# Editing a helical minibinder against a Deinococcus mRNA interferase

The starting design is a small helical protein that lays its third and fourth helices against the target, an mRNA interferase from Deinococcus. All structures here are computer models, and every effect on binding is predicted from them rather than measured.

Target sequence: MRRGEVWDIRYPLVARENSEPYGHGPVVIISSDRFNESAIRTVLIAVLTSNLRLERAPGNVLLIADSGNGLASDSVLNVSQLLVVDKARLVSRRGAIDEVSLELLDRGLKLVLALI

Starting binder: GEDEAVEELRQLAEEMANGGTNPAEKLAEFSEEHFEELVERAEETGNKELLMRAMLLYIAWEILQS

Co-folded model of the target and the binder:
């Protein structure tokens, strides 16, 4: 598994202890490949939403569904809703987001982390 | 062990939030091995929020090196 890959995962996902479980759809791996390819048991993922208005939130990335990413519908990668999950919860790979989307993700993360 | 890693992550987050210095300059002071150790120690704690923060800081560090 590598950064930018789109995966089906085993649900439910819980963003916080005792919060409402997040319940459906694929995710995107955003953790660095240094850890994705290592013995560390976890990855950092971003949840995708079909609420396309969330593209307007600073740093979010619109993903247009295509054969490369394997998305069934256009989705928004929400850089404000990130989760750490066990690698074992990743069931099957759908594809990967393209280089342009990865560049937009990096810029979005810079905004959230106040690196600029 | 995890006490030291936890405190270091808290200090980095506090410095970035306060904006007293350029966060990029602070992150550039760290080596790749240092961040790798922070992520590994954060995983050992079982604290998912701490682990997420450590992984995000590593991503930030990588972005600054590019």
């Amino acid at each position: 598994m590598r950064r930018g890959e789109v995966w089906d995962i085993r649900y439910p996902l819980v963003a916080r202890e005792n919060s409402e479980p997040y319940g459906h759809g694929p995710v995107v791996i955003i953790s660095s490949d240094r850890f994705n390819e290592s013995a560390i048991r976890t990855v950092l993922i971003a949840v995708l939403t079909s609420n396309l208005r969330l593209e307007r939130a600073p740093g979010n990335v619109l993903l247009i569904a295509d054969s490369g990413n394997g998305l069934a519908s256009d989705s928004v990668l929400n850089v404000s809703q990130l989760l750490v999950v066990d690698k074992a919860r990743l069931v099957s790979r759908r594809g990967a987001i393209d280089e342009v989307s990865l560049e937009l993700l990096d810029r979005g993360l810079k905004l959230v982390l106040a690196l600029i | 062990g995890e006490d030291e890693a936890v405190e270091e992550l808290r200090q980095l987050a506090e410095e970035m939030a306060n904006g007293g210095t350029n966060p990029a300059e602070k992150l550039a002071e760290f080596s790749e091995e240092h961040f790798e150790e922070l992520v590994e120690r954060a995983e050992e704690t079982g604290n998912k929020e701490l682990l997420m923060r450590a992984m995000l800081l590593y991503i930030a560090w990588e972005i600054l090196q590019s």

On the binder's third helix, E32 and E36 form salt bridges with target R34, V39 rests on target F35, and E43 hydrogen-bonds to target R41 and T42. On the fourth, L51, M52, M55 and L56 cover the target's strand residues T42, L44, L82 and V84. Further along, binder Y58 lies over target S32, R34 and F35, binder E62 hydrogen-bonds to target S32, and binder I63 meets target D106 and K110.

Edits always refer to the binder. Each design is made from, and compared with, the best so far, called the current lead.

## V6I, E36A and L56I

With V6I, E36A and L56I in place, the binder is predicted to bind about as well as the starting design, which remains the lead. Binder A36 gives up the salt bridge to target R34 but still touches target F35, and binder I56 trades target L44 for L113. Position 6 stays off the interface. The lost salt bridge appears dispensable.

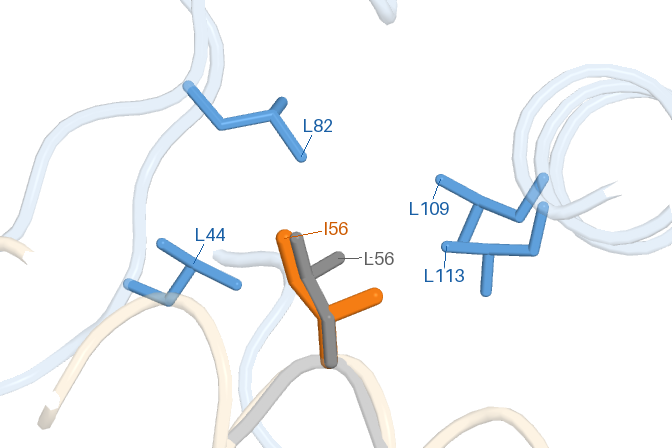
The L56I edit beside target L44, L82, L109 and L113, with the old side chain gray, the new one orange and target residues blue. Throughout, dashed lines are the polar contacts of just the one model drawn; only those that persist from model to model count as bonds in the text.

## M16R and M55F

The design with M16R and M55F is predicted to outperform the current lead and replaces it. Where binder M55 met only target L44, F55 reaches target S31, F35, T42, V43, L44 and V84. A broad, rigid ring plausibly fills this largely nonpolar site better than a slender methionine. Binder position 16 also shifts from target L113 to A114, so the credit cannot be assigned with certainty.

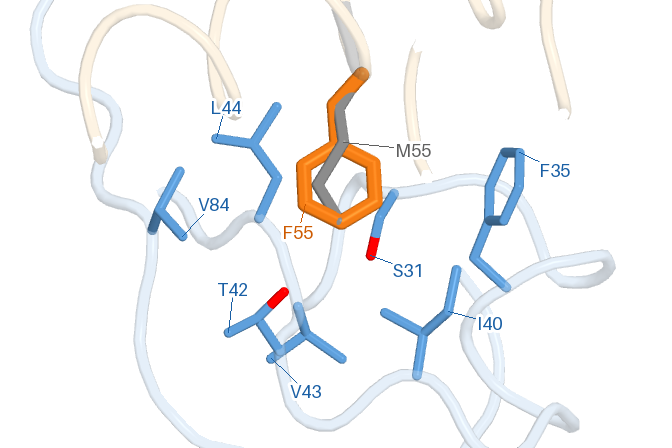
M55F among target S31, F35, I40, T42, V43, L44 and V84.

## R16I, F55E and L56I

With R16I, F55E and L56I, affinity is estimated to be lower than the current lead's, and the edits are dropped. Binder E55 only grazes target S31, T42 and L44, replacing the ring's packing with a charge that is costly to bury. This is the likeliest cause, although binder I16 also leaves the target and I56 retains only target L82.

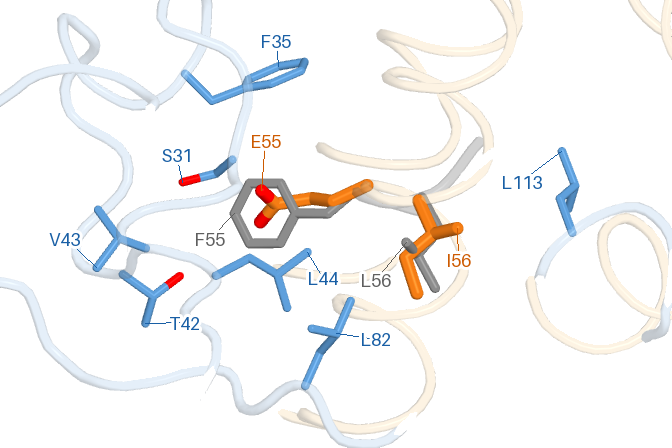
F55E and L56I with target S31, F35, T42, V43, L44, L82 and L113.

## E33D and L51I

E33D and L51I leave predicted affinity flat, so the lead stands. Binder position 33 has no lasting contact in either form. Binder I51 keeps target V84 but loses T42, which gains a hydrogen bond from binder E43. These small changes may offset each other.

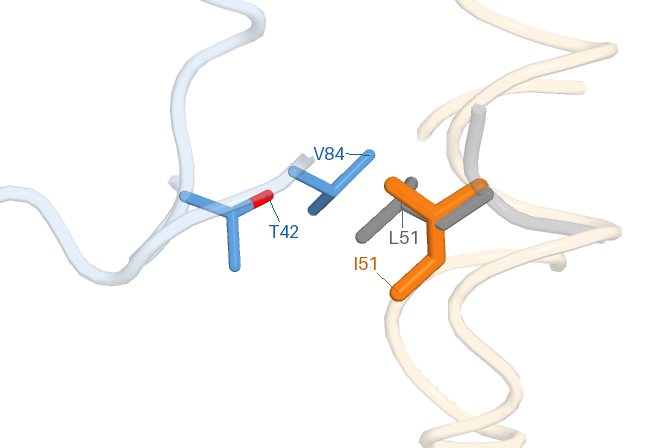
L51I next to target T42 and V84.

## F35L, E36A, K48R and I63L

With F35L, E36A, K48R and I63L, modelled binding improves, and this design becomes the lead. Binder K48 only brushed target V84, whereas R48 settles against it and forms a salt bridge with target D86, a plausible source of the gain. Binder E32 pairs with target R34 as A36 relinquishes that role. Binder L63 keeps target D106 and K110, and the binder's own position 35 stays out of contact.

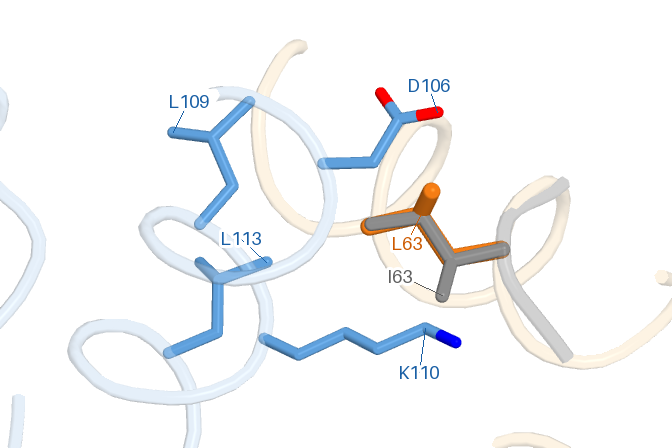
I63L beside target D106, L109, K110 and L113.

## H34E, E43D and L51I

Under H34E, E43D and L51I, the interaction is predicted to be favored, and all three edits carry forward. Binder D43 keeps the hold of E43 on target I40 and the R41 backbone, adding packing on R41 and hydrogen bonds to the T42 backbone and side chain. The shorter acid seems to fit this strand edge better. Binder I51 touches target T42 and V84, as leucine did, and binder E34 makes no steady contact.

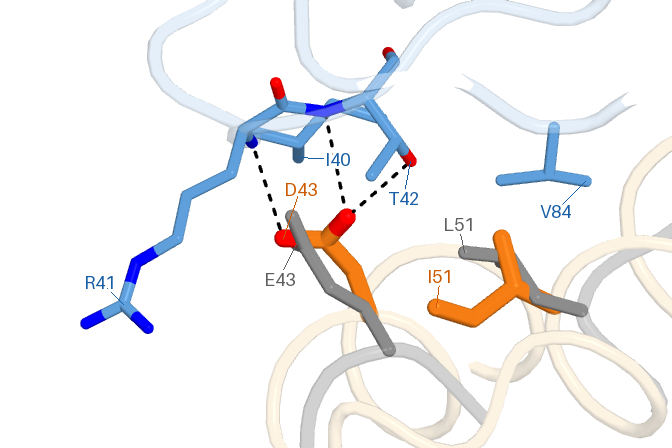
E43D and L51I with target I40, R41, T42 and V84.

## E40Q, D43G, I51T and L56F

With E40Q, D43G, I51T and L56F in place, the binder is expected to bind far worse, and the lead is kept. Binder G43 has no side chain to sustain the hydrogen bonds, and T51 loses target T42. Binder F56 adds target L44 and L82, but binder M52 loses L82 and L83, perhaps crowded by the ring. Binder position 40 still only skims the target.

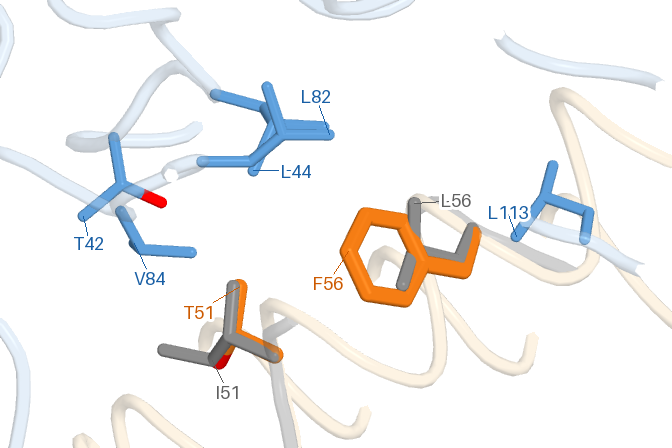
L56F and I51T near target T42, L44, L82, V84 and L113.

## F55W and L63F

The design with F55W and L63F is predicted to underperform the current lead by a wide margin and is set aside. Despite its size, binder W55 keeps only target S31, F35 and L44, losing I40, T42 and V43. Binder F63 exchanges target L115 for L113. One or both rings may be too large to seat properly.

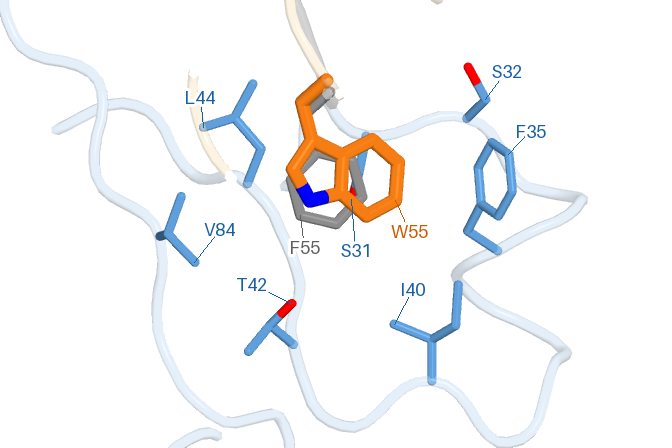
F55W among target S31, S32, F35, I40, T42, L44 and V84.

## A17E, R41A and L56I

With A17E, R41A and L56I, estimated affinity is close to that of the current lead, which stays. Binder positions 17 and 41 lie off the interface. Binder I56 lightly touches target L44, L82 and L113 where leucine rested on L113, so this position appears to accept either isomer.

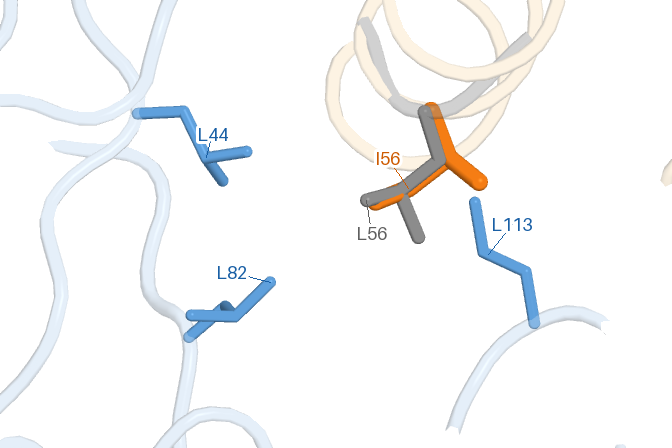
L56I beside target L44, L82 and L113.

## F55L, L56K, Y58W and L63W

F55L, L56K, Y58W and L63W send predicted affinity sharply down and are discarded. No reliable bound arrangement emerges, so the new contacts are unknown. The edits shrink the ring at binder position 55, put a charge where leucine met target L113, and enlarge the groups facing target F35 and K110. Any of these could contribute.

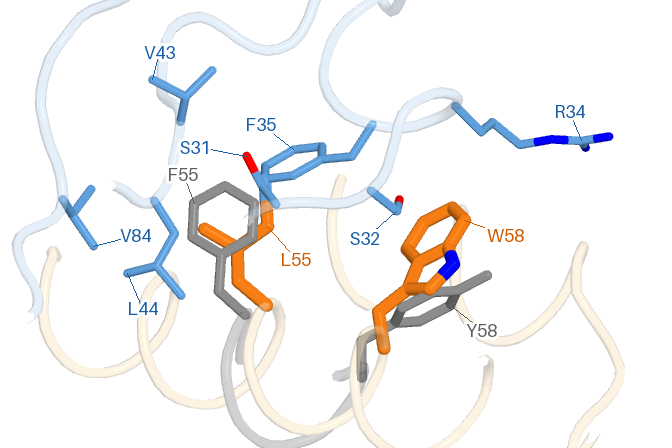
F55L and Y58W with target S31, S32, R34, F35, V43, L44 and V84.

## R16N, V39A, E62Q and L63I

With R16N, V39A, E62Q and L63I, modelled binding deteriorates, and the lead is unchanged. Binder L63 spanned target D106, L109, K110 and L115, but I63 reaches only K110, suggesting that branching near the backbone fits less well here. Binder A39 still meets target F35, and Q62 still bonds to target S32. Binder N16 loses a faint contact, and binder D43 loses its bond to the target T42 backbone.

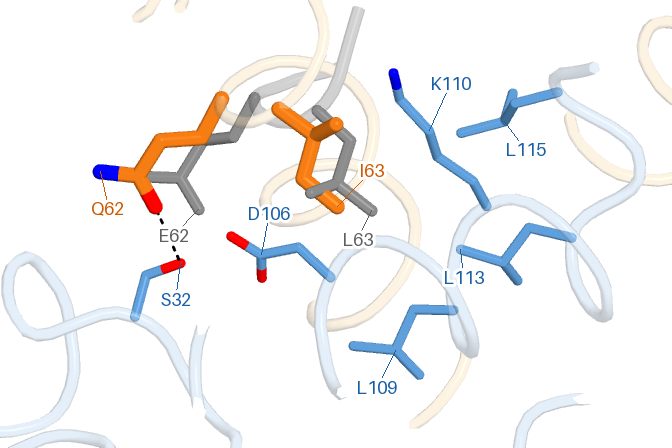
L63I and E62Q near target S32, D106, L109, K110, L113 and L115.

## E32K and E62L

Under E32K and E62L, the interaction is predicted to be essentially unaffected, and the lead holds. The binder loses both its salt bridge to target R34 and its hydrogen bond to target S32, leaving only glancing contacts. Such polar pairs may add little because water can satisfy the same groups.

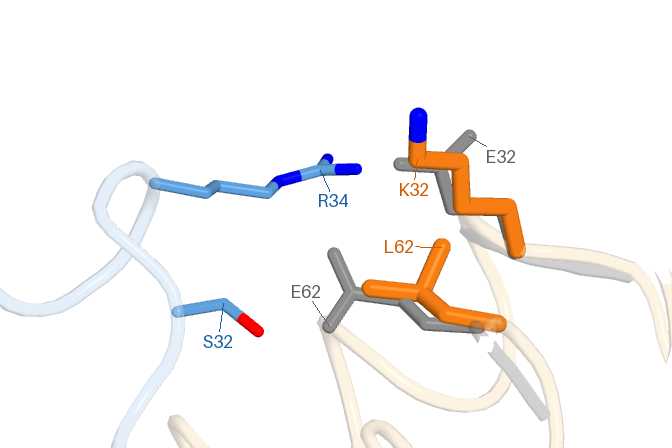
E32K and E62L beside target S32 and R34.

## E32A and D43R

With E32A and D43R in place, the binder is predicted to bind less well, so neither edit is kept. Binder A32 loses the salt bridge to target R34, a loss the previous design tolerated. Suspicion therefore falls on binder R43, which touches target I40 but cannot accept hydrogen bonds from target R41 and T42 as aspartate can.

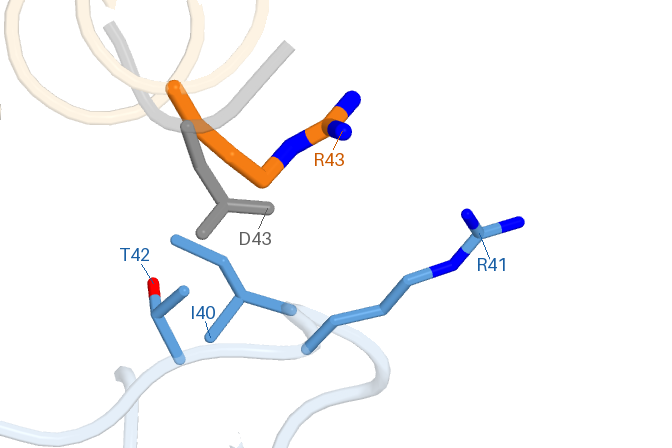
D43R with target I40, R41 and T42.

## P23F, A36V, M52D and Y58V

The design with P23F, A36V, M52D and Y58V is predicted to fall far short of the current lead and is dropped. The model cannot place it with confidence. Binder M52 had covered target L44, L82, L83 and V84, an unwelcoming surface for aspartate, and valine lacks the reach of Y58 over target S32, R34 and F35. The parts played by the edits at 23 and 36 are unresolved.

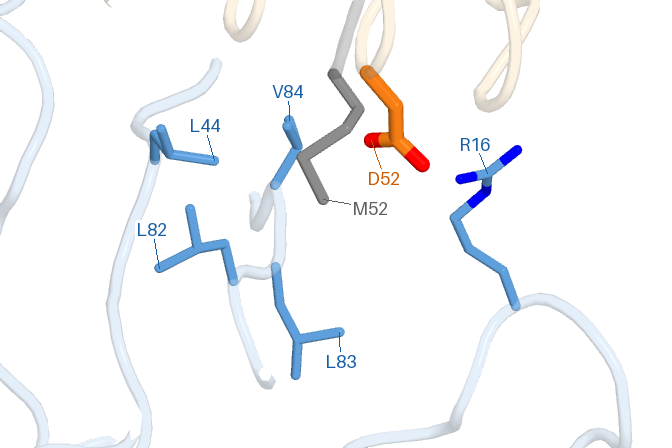
M52D near target R16, L44, L82, L83 and V84.

## I51T, L56W and I59S

With I51T, L56W and I59S, affinity is estimated to be much lower, and the lead stays. The bound position is again uncertain. Polar groups replace the binder isoleucines that met target T42, V84 and I30, while a bulky tryptophan replaces the leucine on target L113. Lost packing and crowding are both possible explanations.

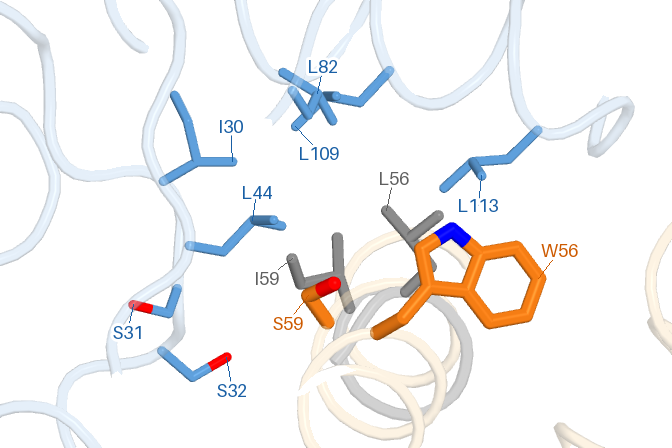
I59S and L56W, laid onto the earlier design's pose, with target I30, S31, S32, L44, L82, L109 and L113.

## R48Y, M52K and I59T

R48Y, M52K and I59T leave predicted affinity level and are not adopted. Binder Y48 replaces the salt bridge to target D86 with a hydrogen bond and lies against target T42, V84 and V85. Binder K52 still packs on target L82 and V84 and bonds to the L82 backbone, its long hydrocarbon stem apparently standing in for methionine. Binder T59 loses target I30. Gains and losses may cancel.

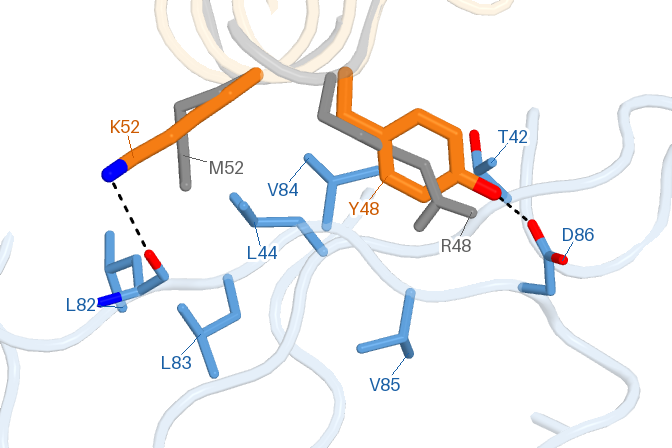
M52K and R48Y with target T42, L44, L82, L83, V84, V85 and D86.

## V39F, I59Y and L63Y

With V39F, I59Y and L63Y, computed binding deteriorates greatly, and the lead is retained. Binder F39 adds target I40, and binder Y59 and Y63 hydrogen-bond to target D106 and K110, respectively. However, position 59 leaves target I30, position 63 loses L109 and L115, and binder D43 loses part of its hold. The new bonds seem not to repay the disturbed fit.

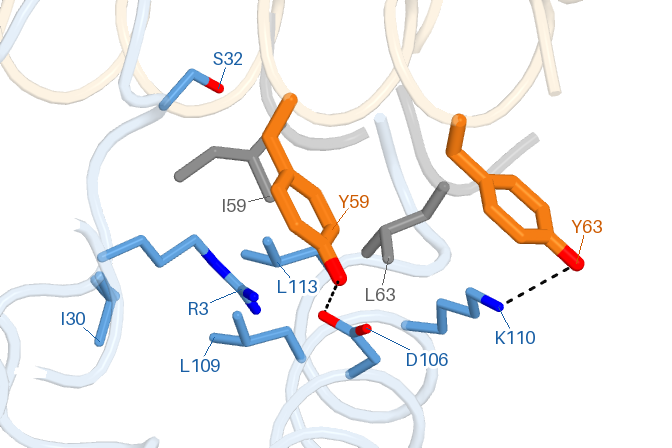
I59Y and L63Y near target R3, I30, S32, D106, L109, K110 and L113.

## D43E, M52H, L63A and L64P

Under D43E, M52H, L63A and L64P, the interaction is predicted to be strongly disfavored, and the edits are discarded. With no dependable model of the complex, only general chemistry can guide us. Proline may break the binder's helix where L64 met target L115, alanine removes most of the side chain at 63, and histidine brings polarity to the patch around target L82. Position 43 reverts to its starting residue.

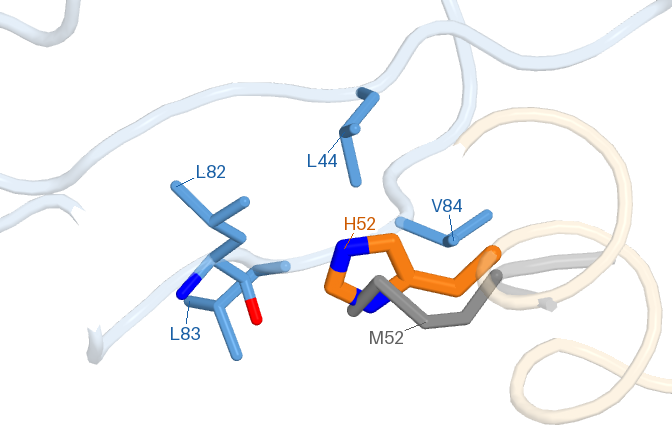
M52H, laid onto the earlier design's pose, with target L44, L82, L83 and V84.

## V39Y, I51S, F55H and L63R

With V39Y, I51S, F55H and L63R in place, the binder is expected to bind far worse, leaving the lead unchanged. Binder H55 bonds to target T42 but loses F35 and I40, while binder S51 scarcely reaches target T42 and V84. Binder R63 pairs with target D106 but approaches the like-charged target R3. Binder Y39 adds target I40, and D43 loses its bonds to T42. Trading nonpolar packing for polar contacts probably accounts for much of the decline.

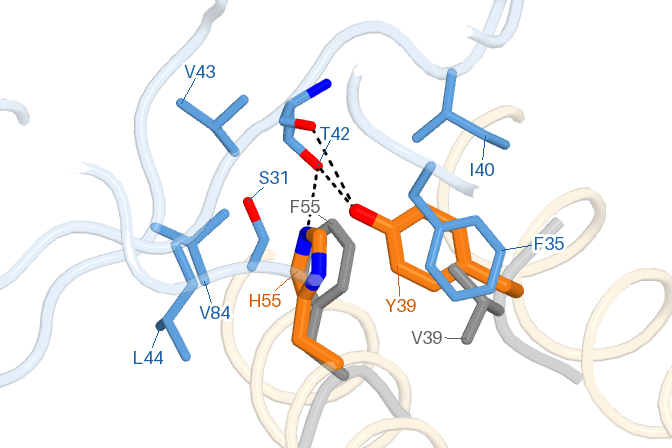
F55H and V39Y among target S31, F35, I40, T42, V43, L44 and V84.

## The accumulated edits

The best design overall carries M16R, H34E, F35L, E36A, E43D, K48R, L51I, M55F and I63L. It is predicted to bind far better than the starting design, and its interface is modelled with confidence.

Final binder: GEDEAVEELRQLAEERANGGTNPAEKLAEFSEEELAELVERADETGNRELIMRAFLLYIAWELLQS

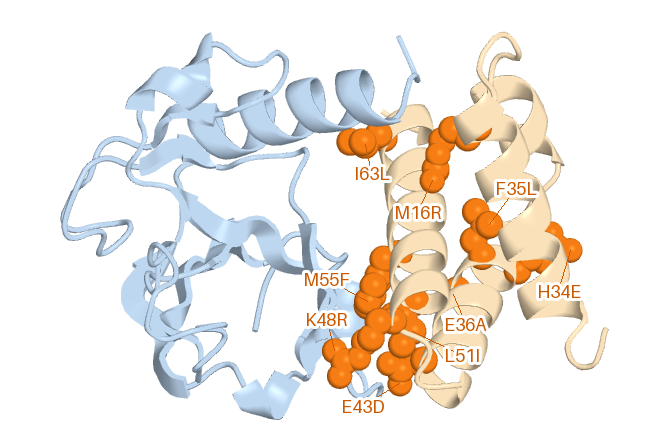
The whole final complex, with the target pale blue, the binder pale orange and side chains that differ from the start shown as orange spheres.

## What the target wants

Because the edits came in groups, these preferences are inferences. The predictions favor phenylalanine at binder position 55, against the surface around target F35, V43 and L44, and leucine at 63, against target L109, K110 and L115. They also favor aspartate at 43, bonding to target R41 and T42. Around these, they favor medium-sized nonpolar side chains at 51, 56 and 59, a long one at 52, and tyrosine at 58 over target F35. At 48, arginine or tyrosine can engage target V84 and D86.

The polar contacts from binder positions 32, 36 and 62 appear expendable. The predictions disfavor designs that replace the phenylalanine at 55 with a polar or larger group, put glycine or arginine at 43, crowd 56, 59 or 63 with aromatic rings, or place proline in the last helix.